A binder for this site has to cover exposed nonpolar side chains on a set of helices while also accommodating the amides and carboxylates among them. The target is a tetratricopeptide repeat protein from Variovorax, possibly a single domain of it, and the binder is an 80-residue minibinder. All structures and effects on binding described here come from computer prediction, and none is measured.

Target sequence: MHDGLEPEGGPELRSDAISLEAAIAMTGISKRTLWRRVSDGTIAKHKEDARGRAMLAFAQIVGLIKLELSDEDLHMIVKADSGDANAQADVGGMFFVAGRFDAAVYWFDLAAAQGSADAMQWLGNCHASGLGVPKDDSLAIMWIAKAASLGHPVACQQIQGMRAGCSEP

Starting binder: MSKLAEDLEKILDKLAKGIPSPEQKEKLDEVVENATPSNFNEAILKLAEIYRESDPKEKKSKIRKLLMAIIKKLQKFFAE

Modelled complex:
Amino acid sequence: MHDGLEPEGGPELRSDAISLEAAIAMTGISKRTLWRRVSDGTIAKHKEDARGRAMLAFAQIVGLIKLELSDEDLHMIVKADSGDANAQADVGGMFFVAGRFDAAVYWFDLAAAQGSADAMQWLGNCHASGLGVPKDDSLAIMWIAKAASLGHPVACQQIQGMRAGCSEP
Amino acid sequence: MSKLAEDLEKILDKLAKGIPSPEQKEKLDEVVENATPSNFNEAILKLAEIYRESDPKEKKSKIRKLLMAIIKKLQKFFAE
Repeated sequence: MHDGLEPEGGPELRSDAISLEAAIAMTGISKRTLWRRVSDGTIAKHKEDARGRAMLAFAQIVGLIKLELSDEDLHMIVKADSGDANAQADVGGMFFVAGRFDAAVYWFDLAAAQGSADAMQWLGNCHASGLGVPKDDSLAIMWIAKAASLGHPVACQQIQGMRAGCSEP
Repeated sequence: MSKLAEDLEKILDKLAKGIPSPEQKEKLDEVVENATPSNFNEAILKLAEIYRESDPKEKKSKIRKLLMAIIKKLQKFFAE
């Protein structure tokens, strides 16, 4: 019988939970496939969080991310998923450096929605190069300009360089 | 740039004892030395290549942490 049973772990399961949306973003596994694994007992479902989000046992998601992750990385991911904008930008950068651009953009979008100028500058990079999103120079400039408006030092200098060469679009 | 190079060495001493090979260190130094605000996106991508080319036996999380520290240091350097 696999209904209601935890599929992995010893006598104690890790208490950390991760939202379904973050799990999809970090693993690249579809919502349908993750729910199938919940129903067959391979992935344990936790109770919803205070925001009503579907939550999964993080320990059973970690291996599916397919990155070597330190305990510090795991803590940062849980913190980012709980809504900390600085953690979201940092986790996004971590995935970006690792070449996991779809995951990076997920976290950058969340941080940017909370006003993170760092995340906006990262998103500018992603759109300029088509990393995790389609290449789009107009969106890249828009994100860089937003970051610059908040005082982001690299974005400010990027805008200044664009003005210096602005006689040509 | 000399100040940035000194700061980079301090970061390496703190975070990455023995992690960057001599070859990786050379690539790292070149990226940092040539980084500007206008090529910042390209510089980050070159740093990410160093991560992807690292030996699978190395602690990739430490390499990733080092590269993120360097990126943040470059951002601060450009804020001067």

The binder meets the target mainly through its third and fourth helices. Each variant is made from, and compared with, the parent sequence, meaning the best design so far. Replacements are always in the binder.

## Variant 1

How does Y51F+R52V+A79V fare? In helix 3, Tyr51 rests on target Val97 and Ala98, and Arg52 has no steady partner; Ala79, in helix 4, touches target Pro153.

Predicted binding is sharply reduced. Val79 still reaches Pro153, but neither Phe51 nor Val52 holds a contact. Losing the tyrosine's packing may matter, though its effect is not isolated.

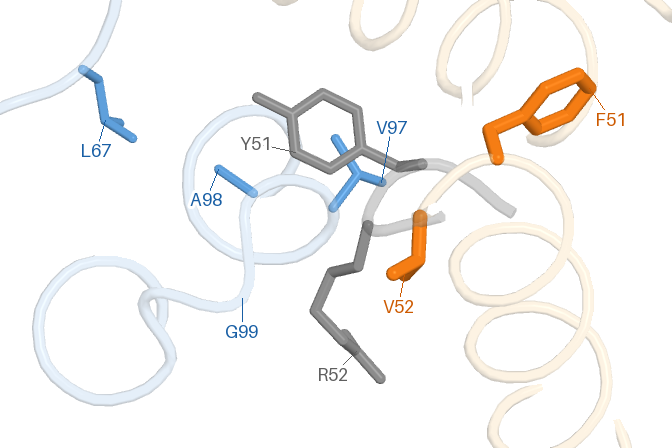
Y51F and R52V near target Val97 and Ala98, with old side chains gray, new ones orange and target residues blue. Dashes in these pictures mark polar contacts in a single prediction; the text goes by what most predictions agree on, which may be fewer bonds.

## Variant 2

What follows from A48M+K72N+A79L? Ala48 in helix 3 touches target Val97, Lys72 in helix 4 pairs with target Asp90, and Ala79 meets Pro153.

The variant scores far below the parent sequence. Met48 adds target Phe101 and Leu79 keeps Pro153, but the short, neutral Asn72 finds no partner. The missing salt bridge is one plausible cause.

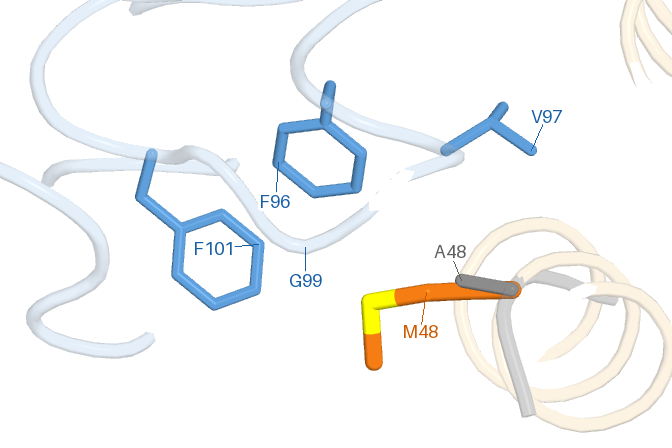
A48M beside target Phe96, Val97 and Phe101.

## Variant 3

What does F40T do? Phe40, in helix 3, lies against target Gln121 and Val154.

It comes out far behind in the prediction. Thr40 touches only Val154, suggesting that a small side chain covers too little of this patch.

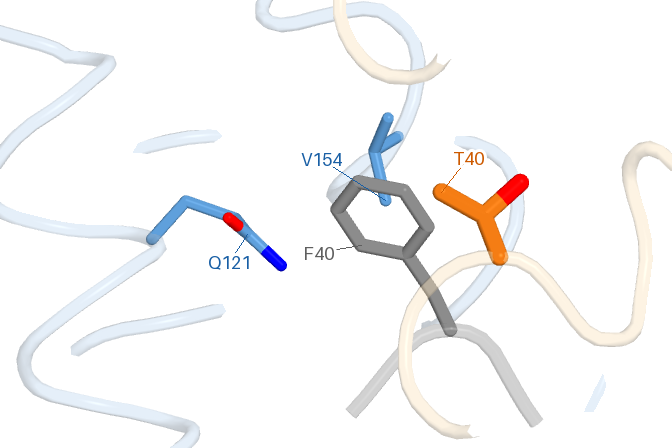
F40T with target Gln121 and Val154.

## Variant 4

And F40W, which enlarges the same ring against target Gln121 and Val154?

Predicted binding is improved, and this becomes the parent sequence. Trp40 keeps Val154 and hydrogen-bonds to Gln121. The indole's broad face and NH group probably suit this partly polar surface.

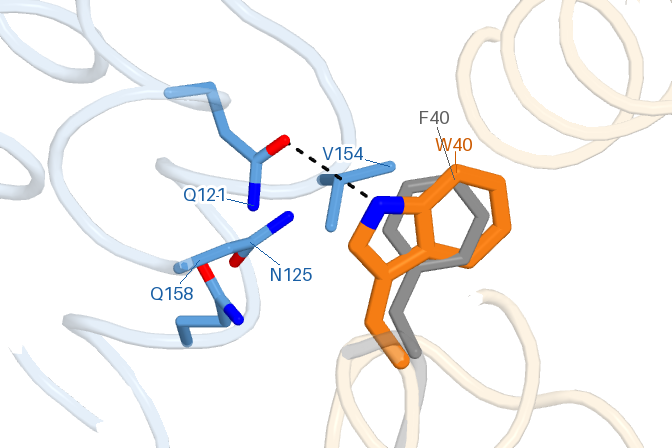
F40W among target Gln121, Asn125, Val154 and Gln158.

## Variant 5

What is the effect of N41L? Asn41, in helix 3, touches target Asn125 and hydrogen-bonds to its backbone and to target Ser129.

Predicted binding is essentially unchanged, so Asn41 stays. Leu41 lies against Asn125 without those bonds, which may gain little over bonds to water.

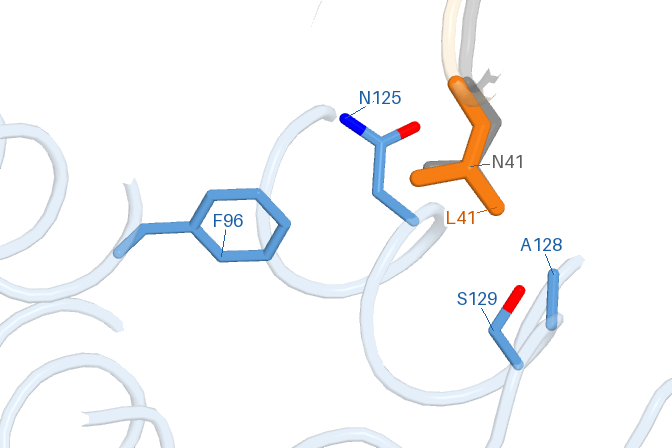
N41L near target Asn125 and Ser129.

## Variant 6

Where does I44L+R64H+L67F land? Ile44 in helix 3 contacts target Phe96 and Trp122. In helix 4, Arg64 binds target Asp73 and the Glu68 backbone while covering Met94 and Val97; binder Leu67 also touches Val97.

It scores about level with the parent sequence and is not kept. Leu44 and Phe67 preserve the old contacts, while His64 hydrogen-bonds to Asp73 and touches Met94, perhaps doing part of arginine's job.

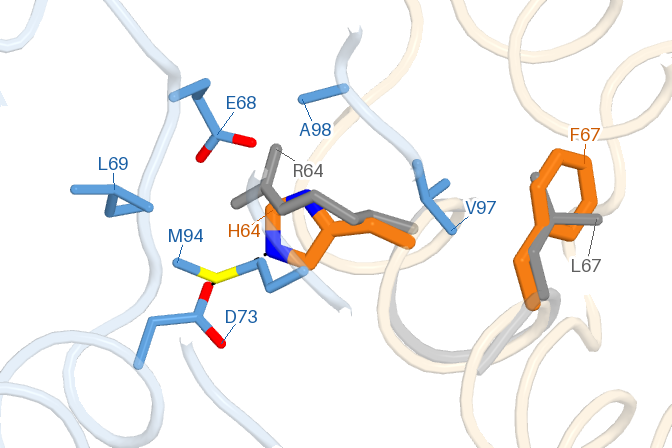
R64H and L67F near target Asp73, Met94 and Val97.

## Variant 7

How does P37D compare? Pro37 sits in the loop before helix 3, against target Gln157.

Predicted binding is greatly reduced. Asp37 still touches Gln157, but binder Asn41 and Phe78 lose hydrogen bonds to the target. Proline's rigidity may help position this end of the interface.

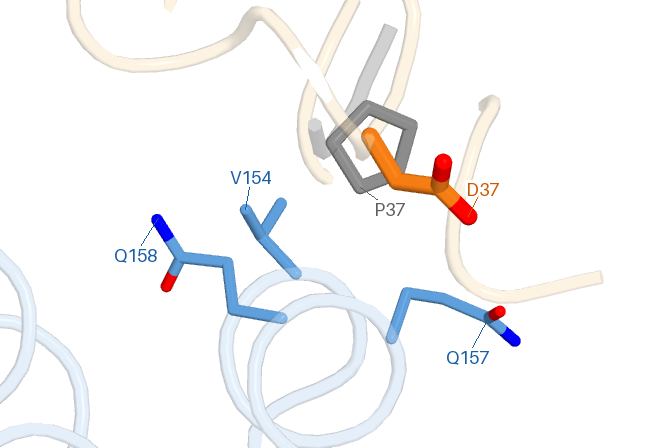
P37D near target Val154, Gln157 and Gln158.

## Variant 8

What about A48I+R64F+K65N? Ala48 touches target Val97, while Arg64 and its neighbor Lys65 form salt bridges with target Asp73 and Glu72, respectively.

This variant falls far behind in the prediction. The binder cannot be placed reliably, so its contacts offer no explanation. Removing positive charge opposite an acidic patch is a possible cause.

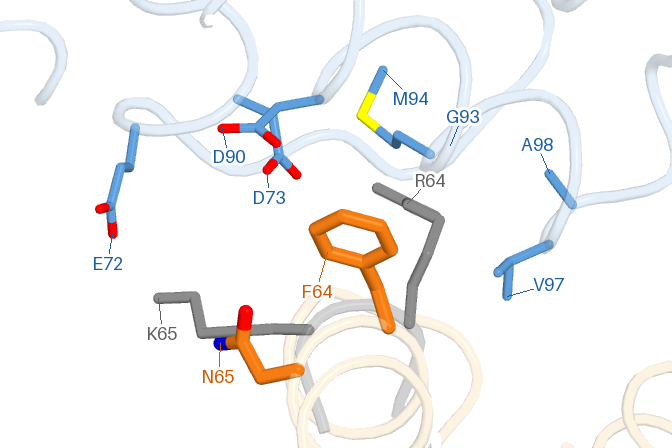
R64F and K65N with target Glu72, Asp73 and Met94.

## Variant 9

What happens with P37I, a branched hydrocarbon replacing the proline against target Gln157?

It scores below the parent sequence. Ile37 additionally reaches target Val154 and Gln158, yet Trp40 and Asn41 lose hydrogen bonds. The extra contact apparently fails to make up for a disturbed loop.

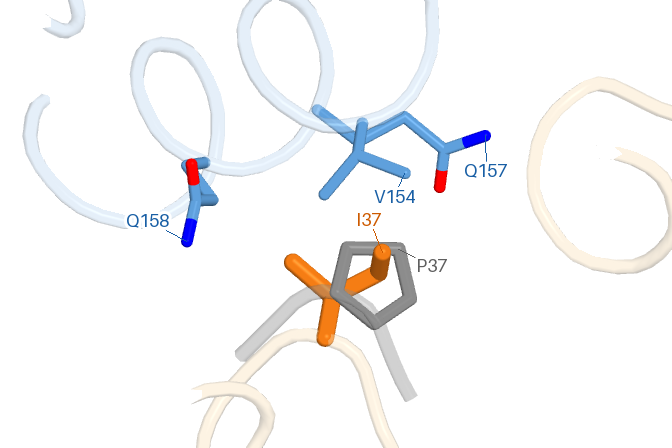
P37I with target Val154, Gln157 and Gln158.

## Variant 10

What does W40D bring? Trp40 hydrogen-bonds to target Gln121 and covers Val154.

Predicted binding is reduced by a wide margin. Asp40 retains both contacts, so the ring's size and nonpolar surface probably count for more than the hydrogen bond.

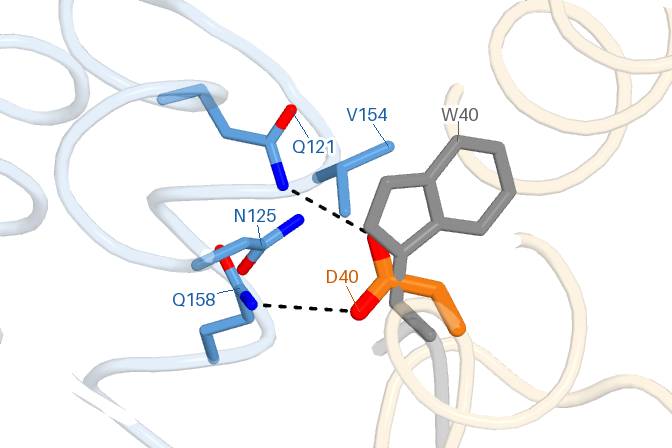
W40D among target Gln121, Asn125 and Val154.

## Variant 11

How does P37H fare, with an imidazole replacing the proline beside target Gln157?

It comes out behind in the prediction. His37 has no lasting contact, and Trp40 loses its bond to target Gln121, again suggesting that proline helps seat this region.

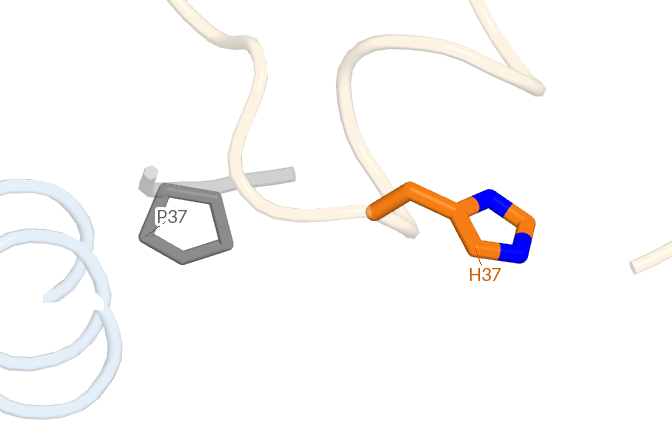
P37H, with the old binder laid onto the new pose and no target residue near enough to draw.

## Variant 12

And P37L, at the same loop position facing target Gln157?

The variant scores far below the parent sequence. Leu37 touches target Val154 and Gln157, but binder Trp40, Asn41 and Phe78 lose hydrogen bonds. Nonpolar bulk seems a poor substitute for proline's shape.

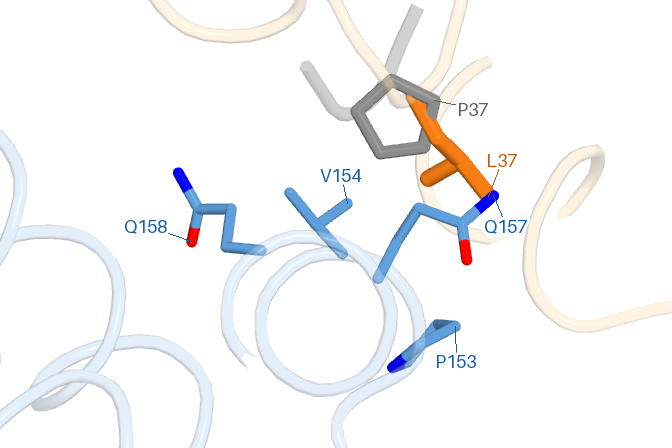
P37L near target Pro153, Val154 and Gln157.

## Variant 13

What results from W40E, which puts a longer acid where the indole meets target Gln121 and Val154?

Predicted binding is reduced. Glu40 bonds to Gln121 but leaves Val154, consistent with a preference for an aromatic ring here.

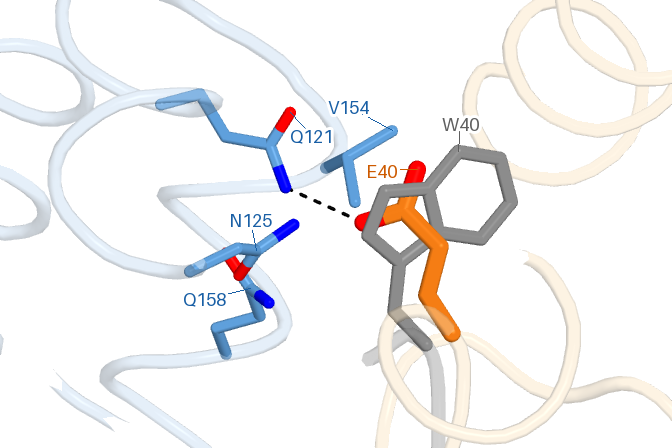
W40E with target Gln121 and Val154.

## Variant 14

Where does Y51L+R64V+K72R stand? Tyr51 covers target Val97 and Ala98, Arg64 binds target Asp73 and the Glu68 backbone, and Lys72 pairs with target Asp90.

It ends far behind in the prediction. Arg72 bridges to both Asp90 and target Asp118, but Leu51 loses contact and Val64 keeps only nonpolar contacts with Met94 and Val97. Those losses may outweigh the added salt bridge.

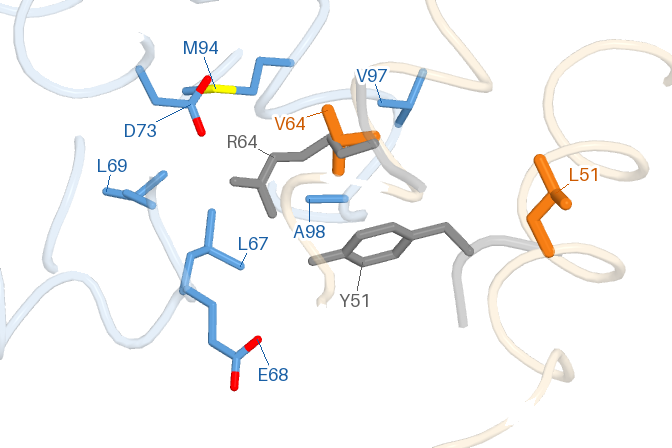
R64V and Y51L near target Glu68, Asp73 and Val97.

## Variant 15

What does M68I do? Met68, in helix 4, lies over target Gly93.

Predicted binding is about the same, and Met68 stays. Ile68 touches Gly93 and Val97; either nonpolar side chain seems able to fill the space above the glycine.

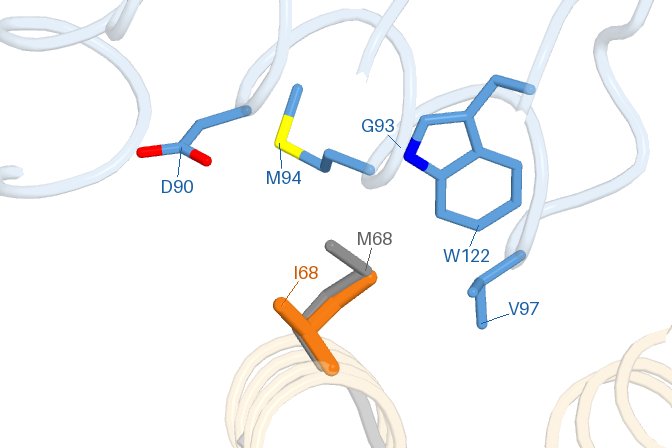
M68I near target Gly93 and Val97.

## Variant 16

How does I44Q compare? Ile44 sits against the rings of target Phe96 and Trp122.

It scores above the parent sequence and takes its place. Gln44 keeps both contacts and hydrogen-bonds to target Gln121 and Asn125, while Asn41's bonds rearrange and Trp40 loses its bond to Gln121. Glutamine probably fits because its methylenes meet the rings while its amide reaches their polar neighbors.

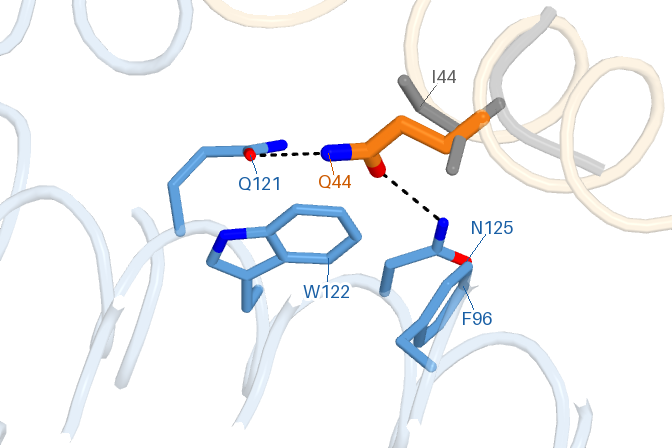
I44Q among target Phe96, Gln121, Trp122 and Asn125.

## Variant 17

What follows from A48S+R52Q+S61I? Ala48 touches target Val97, Arg52 has no steady partner, and Ser61 in helix 4 hydrogen-bonds to target Glu68.

Predicted binding is strongly reduced. Ser48 bonds to the Val97 backbone and Gln52 grazes target Gly99. Ile61 touches Glu68 without hydrogen bonds, and binder Lys60 loses its backbone bond there too. A looser hold on that loop may contribute.

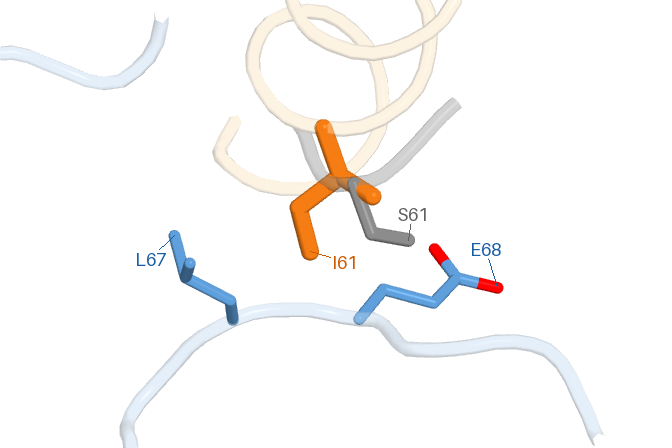
S61I near target Leu67 and Glu68, with the old binder laid onto the new pose.

## Variant 18

What is the effect of L45I+L67F+A69K? Leu45 in helix 3 contacts target Phe96, Phe101 and Leu131. Binder Leu67 touches target Val97, and Ala69 in helix 4 has no steady partner.

The variant comes out ahead in the prediction and is kept. Ile45 retains only Leu131, Phe67 just brushes Val97, and Lys69 finds no partner. Binder Ala48 now reaches Phe96, and Arg52 meets target Ala98 and Gly99. Helix 3 may sit differently, but the contacts do not clearly explain the gain or single out a replacement.

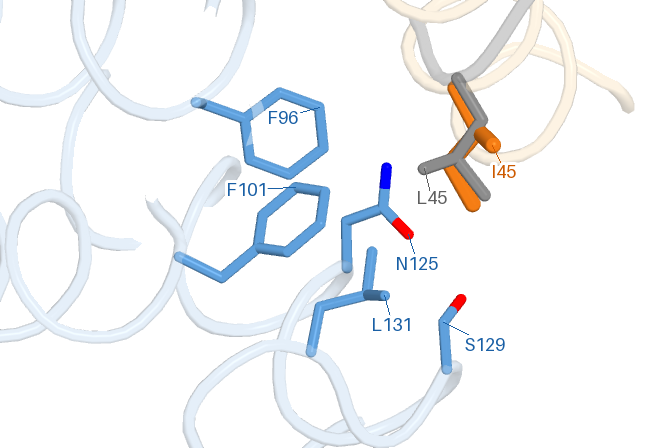
L45I near target Phe96, Phe101 and Leu131.

## What the target asks of a binder

The best design carries F40W+I44Q+L45I+L67F+A69K. It scores far above the starting binder, with a confidently predicted interface.

Final binder: MSKLAEDLEKILDKLAKGIPSPEQKEKLDEVVENATPSNWNEAQIKLAEIYRESDPKEKKSKIRKLFMKIIKKLQKFFAE

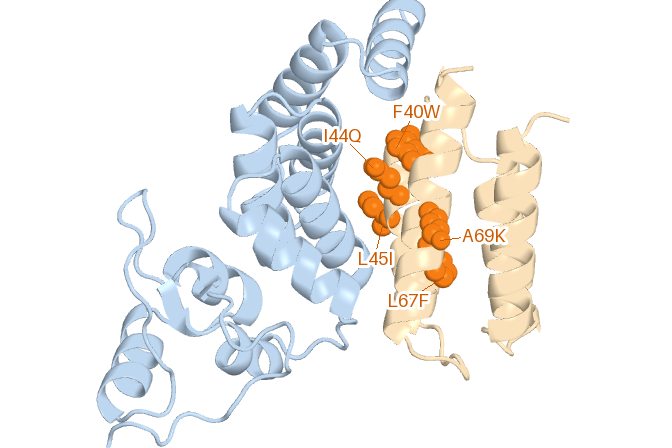
The final complex, with the target pale blue, the binder pale orange and side chains that differ from the start as orange spheres.

The predictions favor proline at binder position 37, a large aromatic at 40 over target Val154, and glutamine at 44, where aromatic and amide side chains of the target meet. These preferences rest on single replacements, as does the tolerance for leucine at 41 and isoleucine at 68.

Evidence from combined replacements is less certain. It favors keeping Ala48 and Tyr51 against target Val97, Ser61 at the target's Glu68 loop, and basic residues at 64, 65 and 72 opposite target Asp73, Glu72 and Asp90, although histidine at 64 is tolerated in one combination. Ile45, Phe67 and Lys69 are supported only as a group.

The predictions argue against replacing Pro37, putting small or acidic residues at 40, and trading the polar groups that face the target's acidic patch for hydrocarbon.